Interviewer: The target is a TNT domain-containing protein from Pseudomonadota, or possibly one domain of it: MEGKVQEDLGIWPPNNGAYGPVEKVTLKPDDFVDRYGTPKGTFISPEGVLFEERALPSSSLNAPYNVYEILKPIEDVSKAKALPWFGQPGQGTQYKLSKPVQWYLDNGYLKEVTR

The starting minibinder is: MSEAIFKQALANILKALNQGNMDAVGIFLLVLKSQRDGLSPRMQRALDRMRRYFDRDEFDKLRAALQDFIAQ

The predicted pose of the binder on its target:
């Protein structure tokens, strides 16, 4: 029930959902990431992180889902485990980008992959 | 959903928008869409406009629509 309140009232998790230590990493070419959501956002995960591990509201299953290939090194990425939130167990790896996904698509850092 | 609860959700979307948190804006607009059938017609029309503004990157119009509904 607490997760339903977080969802219905739009209560964003503390520290942008980071659970435990946050590391600055560089994402490497030839790796794959995915996202539930439009490319206006900044959160991605290693491809295949389970939906419930991302700590998103269940309505995000109806958001666009895309897989992206990394084409150039992406620096200044915040890596953390996802805080349990919205009634989901979380703890999957999340990456927070410094710019929207769309920026990386436009500038040749990411490309959408057809699966 | 009551109008009071809907306004609280809109207030949190407005907060996220003012912080530049487009993940939160998109996520919470989608949550409200999933609950659309439980909204009054007035709330449905407002939500539909806000989602169109967000989809089209018309964020100044989105902000104004959020502020206007909350103030009523």
């Amino acid at each position: 029930m607490e997760g339903k309140v977080q969802e219905d009232l739009g209560i964003w998790p503390p520290n942008n959902g980071a659970y435990g230590p946050v590391e600055k990493v560089t994402l490497k070419p030839d790796d794959f990431v995915d996202r539930y959501g439009t490319p206006k956002g900044t959160f991605i995960s290693p491809e295949g992180v389970l939906f419930e591990e991302r700590a998103l509201p269940s309505s995000s299953l109806n958001a666009p889902y895309n897989v992206y290939e990394i084409l150039k090194p992406i620096e200044d990425v915040s890596k953390a485990k996802a805080l349990p939130w919205f009634g989901q167990p979380g703890q999957g790896t999340q990456y927070k980008l410094s710019k929207p996904v769309q920026w990386y698509l436009d500038n040749g850092y990411l490309k959408e992959v057809t699966r | 959903m009551s109008e009071a609860i809907f306004k609280q959700a809109l207030a949190n979307i407005l907060k996220a928008l003012n912080q530049g948190n487009m993940d939160a804006v998109g996520i919470f607009l989608l949550v409200l869409k999933s609950q659309r059938d439980g909204l009054s017609p007035r709330m449905q029309r407002a939500l539909d406009r806000m989602r169109r503004y967000f989809d089209r990157d018309e964020f100044d119009k989105l902000r104004a629509a959020l502020q206007d509904f909350i103030a009523q």

Designer: All structures and binding changes here are computed, not measured, and reflect how a structure prediction model rates each variant's interface.

Interviewer: In the first candidate, the binder's L30 rests on target S59 and A63, and its D57 forms a salt bridge with target K40. Would L30V with D57N be a step backward?

Designer: Yes, predicted binding worsens sharply. V30 no longer reaches A63, and N57 offers K40 a hydrogen bond without the charge pairing. Either loss could be responsible, and both replacements are dropped.

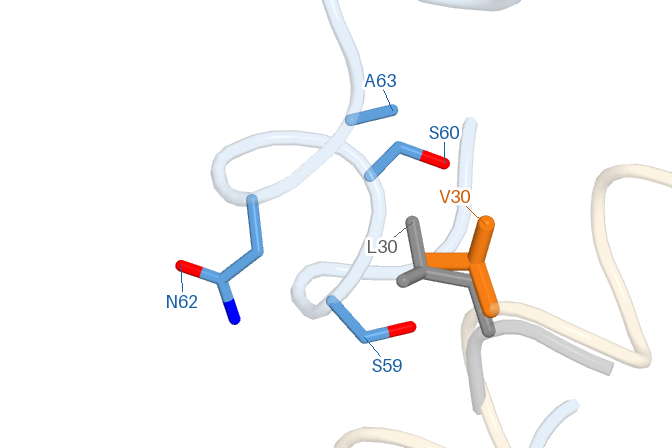
L30V, with the old side chain in gray, the new one in orange, and target S59, S60, N62 and A63 in blue. These views use one predicted model apiece and draw its polar contacts as dashes; some don't hold up in repeat predictions, and the text doesn't count them.

Interviewer: In helix 2, the binder's I27 touches target W12 and P57, while F28 touches target G10, I11, W12 and F86. What's the effect of I27A with F28L?

Designer: Positive, as predicted, so this becomes the current lead. A27 keeps both partners, L28 keeps G10 and W12, and binder D23 gains a hydrogen bond to the backbone of target F43. Smaller side chains may let the helix settle better, though neither replacement can take sole credit.

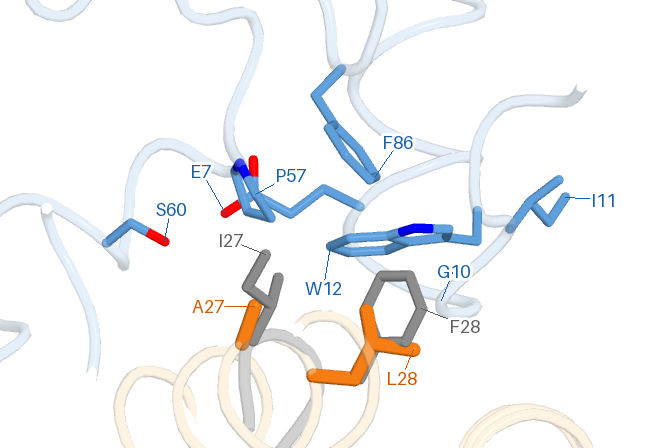
I27A and F28L near target G10, I11, W12, P57 and F86.

Interviewer: Binder V31 lies against target E7 and P57, with its backbone hydrogen-bonded to target S59. How would you describe the impact of V31N?

Designer: Positive, most likely, and it joins the current lead. N31 hydrogen-bonds to S59 and the backbone of E7. An amide probably suits these polar partners better than valine does, enough to outweigh losses such as the hydrogen bond from binder Q35 to target D8.

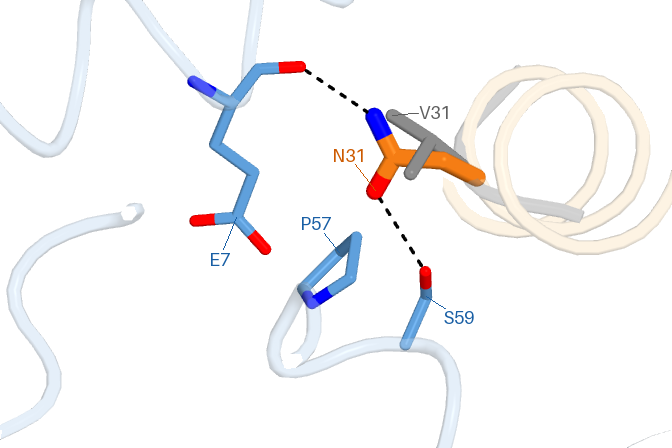
V31N among target E7, P57 and S59.

Interviewer: Binder D23 makes a salt bridge with target R35 and hydrogen bonds with target T42 and F43, while N31 holds target E7 and S59. Does D23W with N31K reduce binding?

Designer: Yes, the prediction has it falling steeply, and the binder cannot be placed reliably. Tryptophan is bulky and uncharged, and lysine is much longer than asparagine, so either could disrupt a polar network. We keep the current lead.

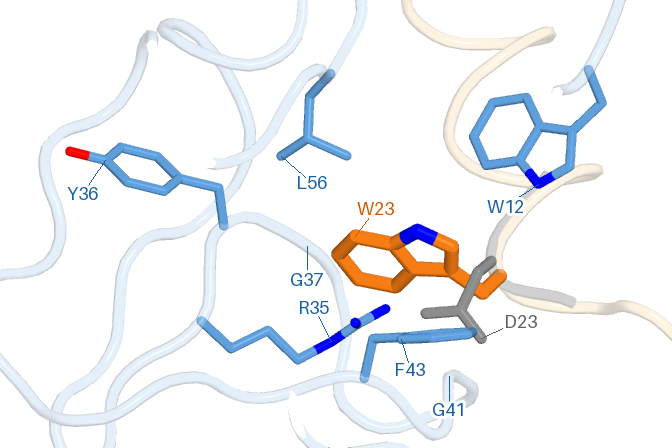
D23W laid onto the earlier design's pose, near target W12, R35, G41 and F43.

Interviewer: On helix 1, binder I5 leans on target L9. Does I5V help or hurt?

Designer: Neither, by the prediction. Valine only grazes L9, which suggests this contact contributes little. I5 stays.

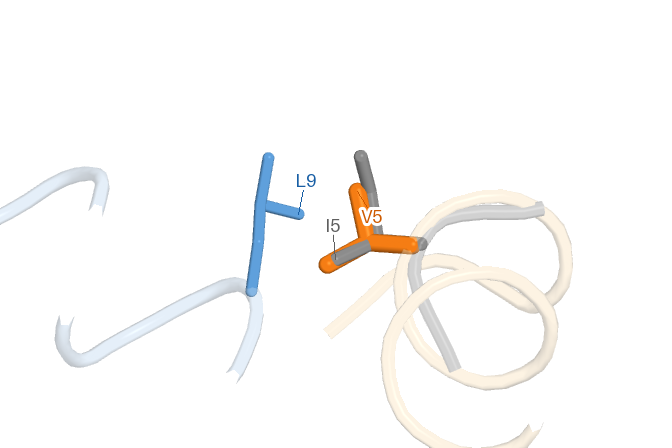
I5V beside target L9.

Interviewer: Would N31P, at the binder residue hydrogen-bonded to target E7 and S59, be a step backward?

Designer: Yes, modelled binding is much worse, with no dependable docked arrangement. Proline cannot donate those hydrogen bonds and probably distorts helix 2 as well.

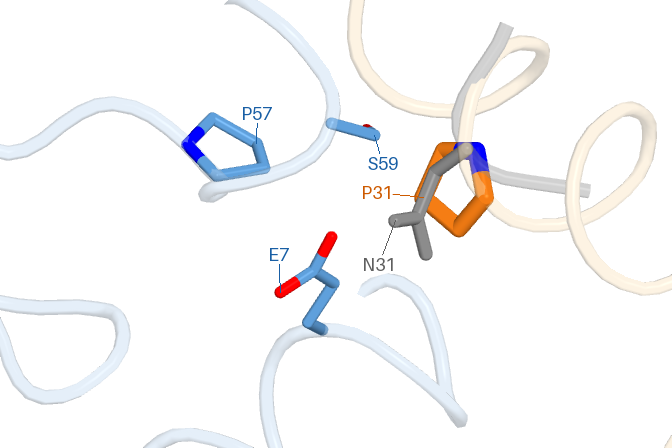
N31P near target E7, P57 and S59.

Interviewer: And the effect of N31M, at that same link to target E7 and S59?

Designer: Negative in the prediction, though less severely. Methionine just brushes target E7, D8, G10 and S59. It suits a helix, so the lost hydrogen bonds are the likelier cause. N31 stays.

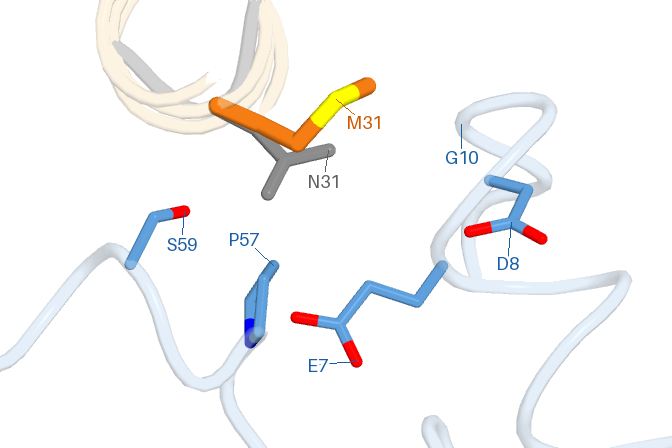
N31M with target E7, D8, G10, P57 and S59.

Interviewer: Binder L28 sits on target G10 and W12. How would you describe the impact of L28Y?

Designer: Strongly negative, most likely, and the modelled placement becomes uncertain. The starting phenylalanine was accommodated here, so a ring alone is an incomplete explanation. Tyrosine's added hydroxyl may not fit, or the revised interface may leave less room.

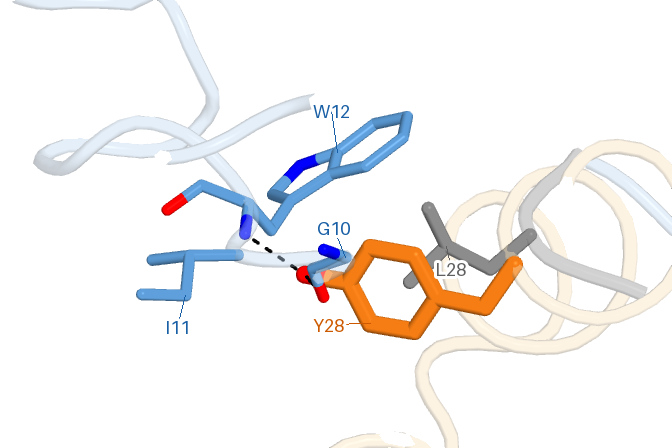
L28Y near target G10, I11 and W12.

Interviewer: Binder A9 skims target D8 and L9. Does A9I, combined with L28Y over target G10 and W12, reduce binding?

Designer: Yes, it is predicted to reduce it greatly, again without a trustworthy placement. L28Y does that alone, so we learn only that A9I doesn't rescue it.

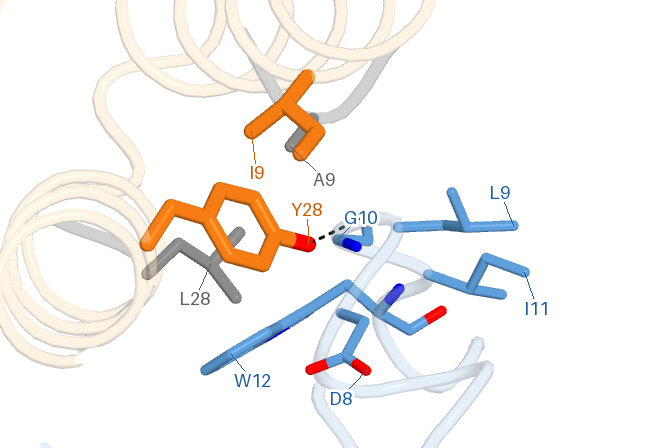
A9I and L28Y alongside target D8, L9, G10, I11 and W12.

Interviewer: Take A9R alone, at that light contact with target D8 and L9. Does it help or hurt?

Designer: It hurts badly in the model, even though R9 gains a salt bridge and a hydrogen bond with D8. Elsewhere, binder D23 loses hydrogen bonds to target T42 and F43, and binder N12 leaves target G10. Accommodating arginine may shift the binder away from more valuable contacts, so A9 stays.

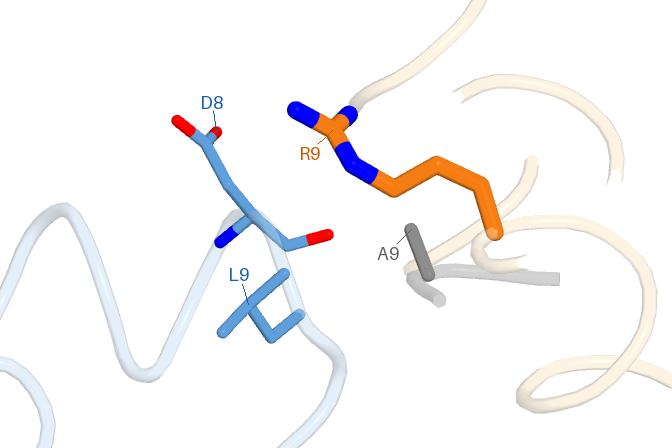
A9R beside target D8 and L9.

Interviewer: Binder Q35, in helix 2, now has only a faint contact with target D8. Would Q35E be a step backward?

Designer: Yes, predicted binding worsens. E35 forms a salt bridge with target K4 but brings its negative charge close to D8. That repulsion seems to outweigh the gain.

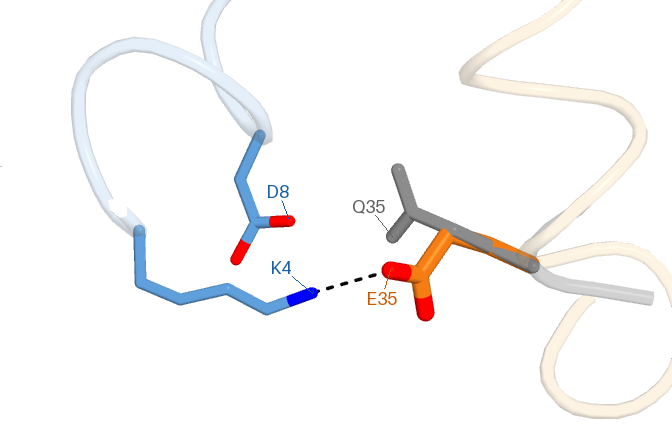
Q35E with target K4 and D8.

Interviewer: Binder A27 touches target W12, and A9 is at the edge of target D8 and L9. What's the effect of A9I with A27P?

Designer: Very negative, as computed, with no convincing bound position. Proline inside helix 2 is the natural suspect, but A9I never appears alone and could contribute.

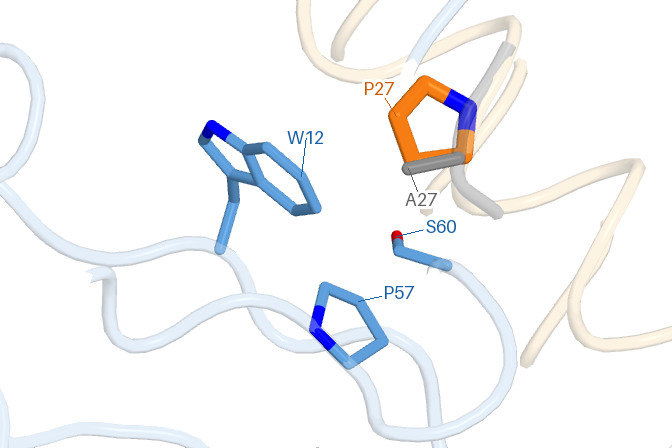
A27P near target W12, P57 and S60.

Interviewer: Binder Q8 contacts target L9, and L30 contacts target A63. How would you describe the impact of Q8K with L30K?

Designer: Heavily negative, most likely, and the model can't settle on how the pair fits together. Both lysines put charge beside nonpolar partners, which may be costly, but their effects can't be separated.

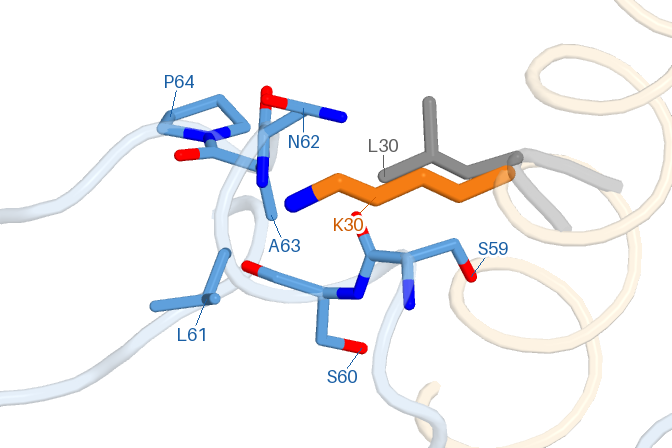
L30K laid onto the earlier design's pose, near target S59, S60, N62 and A63.

Interviewer: Binder S34 just reaches target S59, as Q35 does target D8. Does S34H with Q35N reduce binding?

Designer: Yes, it reduces predicted binding. H34 settles against S59 and hydrogen-bonds to target N62, while the shorter N35 has no lasting partner. Trading a faint contact for those doesn't clearly explain the decline. The current lead stands.

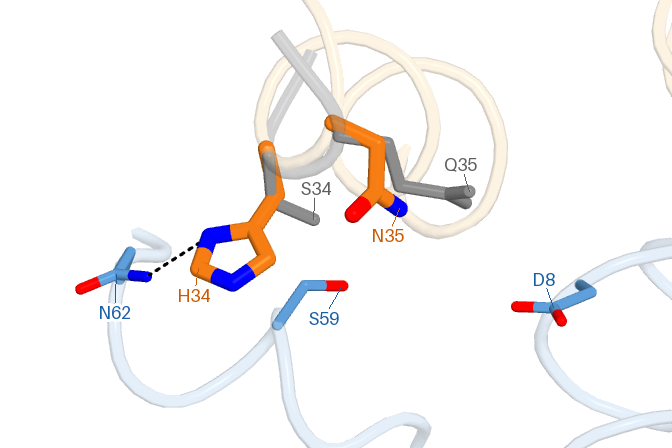
S34H and Q35N with target D8, S59 and N62.

Interviewer: Binder F54, in helix 3, lies against target K40, and Q35 still grazes target D8. Does Q35R with F54W help or hurt?

Designer: It helps, the prediction says, and becomes the current lead. The binder's new R35 forms a salt bridge with D8, despite nearby target K4. W54 stays against K40 and takes over a backbone hydrogen bond to it from binder D55, while binder F59 also comes to touch K40. The result with Q35E is consistent with D8 preferring a positive neighbor, but either replacement could supply the gain.

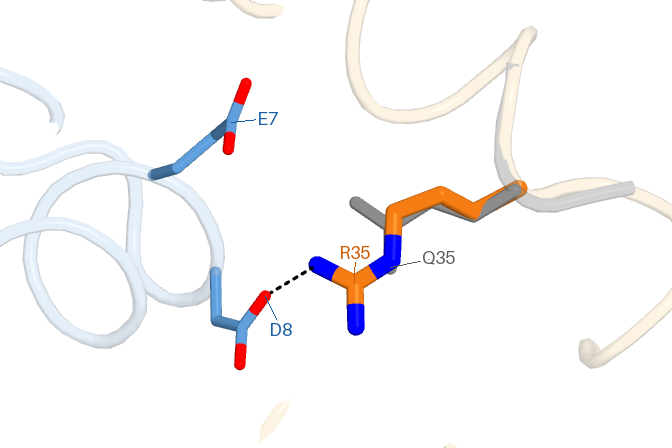
Q35R near target E7 and D8.

Interviewer: Binder N12 hydrogen-bonds to the backbone of target L9 and touches target G10, while L28 covers G10 and target W12. Would N12E with L28M be a step backward?

Designer: Yes, a large one in predicted binding. M28 keeps leucine's partners and E12 still touches G10, but the bond to L9 disappears, as does binder W54's backbone bond to target K40. Glutamate's side chain cannot donate a hydrogen bond as asparagine's can, which may matter, though methionine could share the blame.

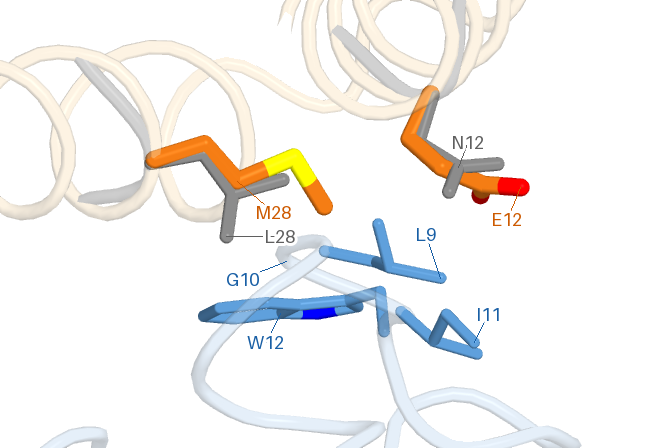
N12E and L28M alongside target L9, G10, I11 and W12.

Interviewer: Which design comes out best overall?

Designer: The one carrying I27A, F28L, V31N, Q35R and F54W. Its modelled interface is confident, and it is predicted to bind far better than the start: MSEAIFKQALANILKALNQGNMDAVGALLLNLKSRRDGLSPRMQRALDRMRRYWDRDEFDKLRAALQDFIAQ

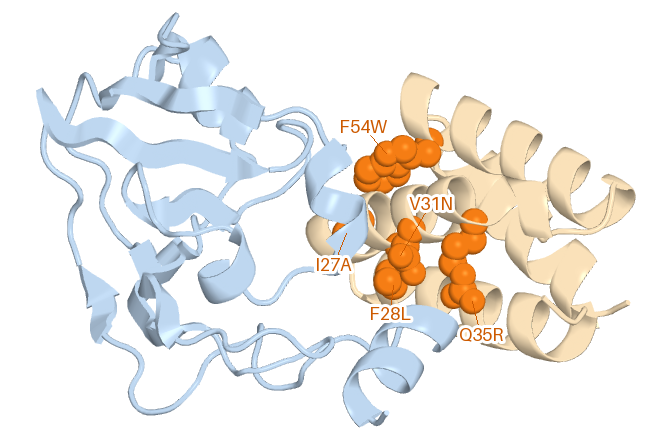
The final complex, with the target pale blue, the binder pale orange, and side chains that differ from the start as orange spheres.

Interviewer: What does this target want from a binder?

Designer: The predictions favor an unbroken helix 2 carrying most of the interface. Binder D23 supplies a small acid for target R35, T42 and F43. Modest nonpolar side chains, A24, A27 and L28, lie against target W12, and L30 reaches target A63. Position 31 does best with a short amide that hydrogen-bonds to target E7 and S59, the clearest gain from a single replacement.

Around that helix, the favored design has arginine at binder position 35 facing target D8, and N12 bonding to the backbone of target L9. Binder M22, W54 and F59 pack around target K40 while D57 pairs with its charge. Many of these preferences rest on paired replacements or modelled contacts alone, so they are less certain.

The predictions disfavor proline in helix 2, tyrosine at binder position 28, methionine at 31, glutamate at 35 and arginine at 9. The last two each add a salt bridge yet lower predicted binding, so a new contact has to be weighed against the charges around it and the contacts it displaces.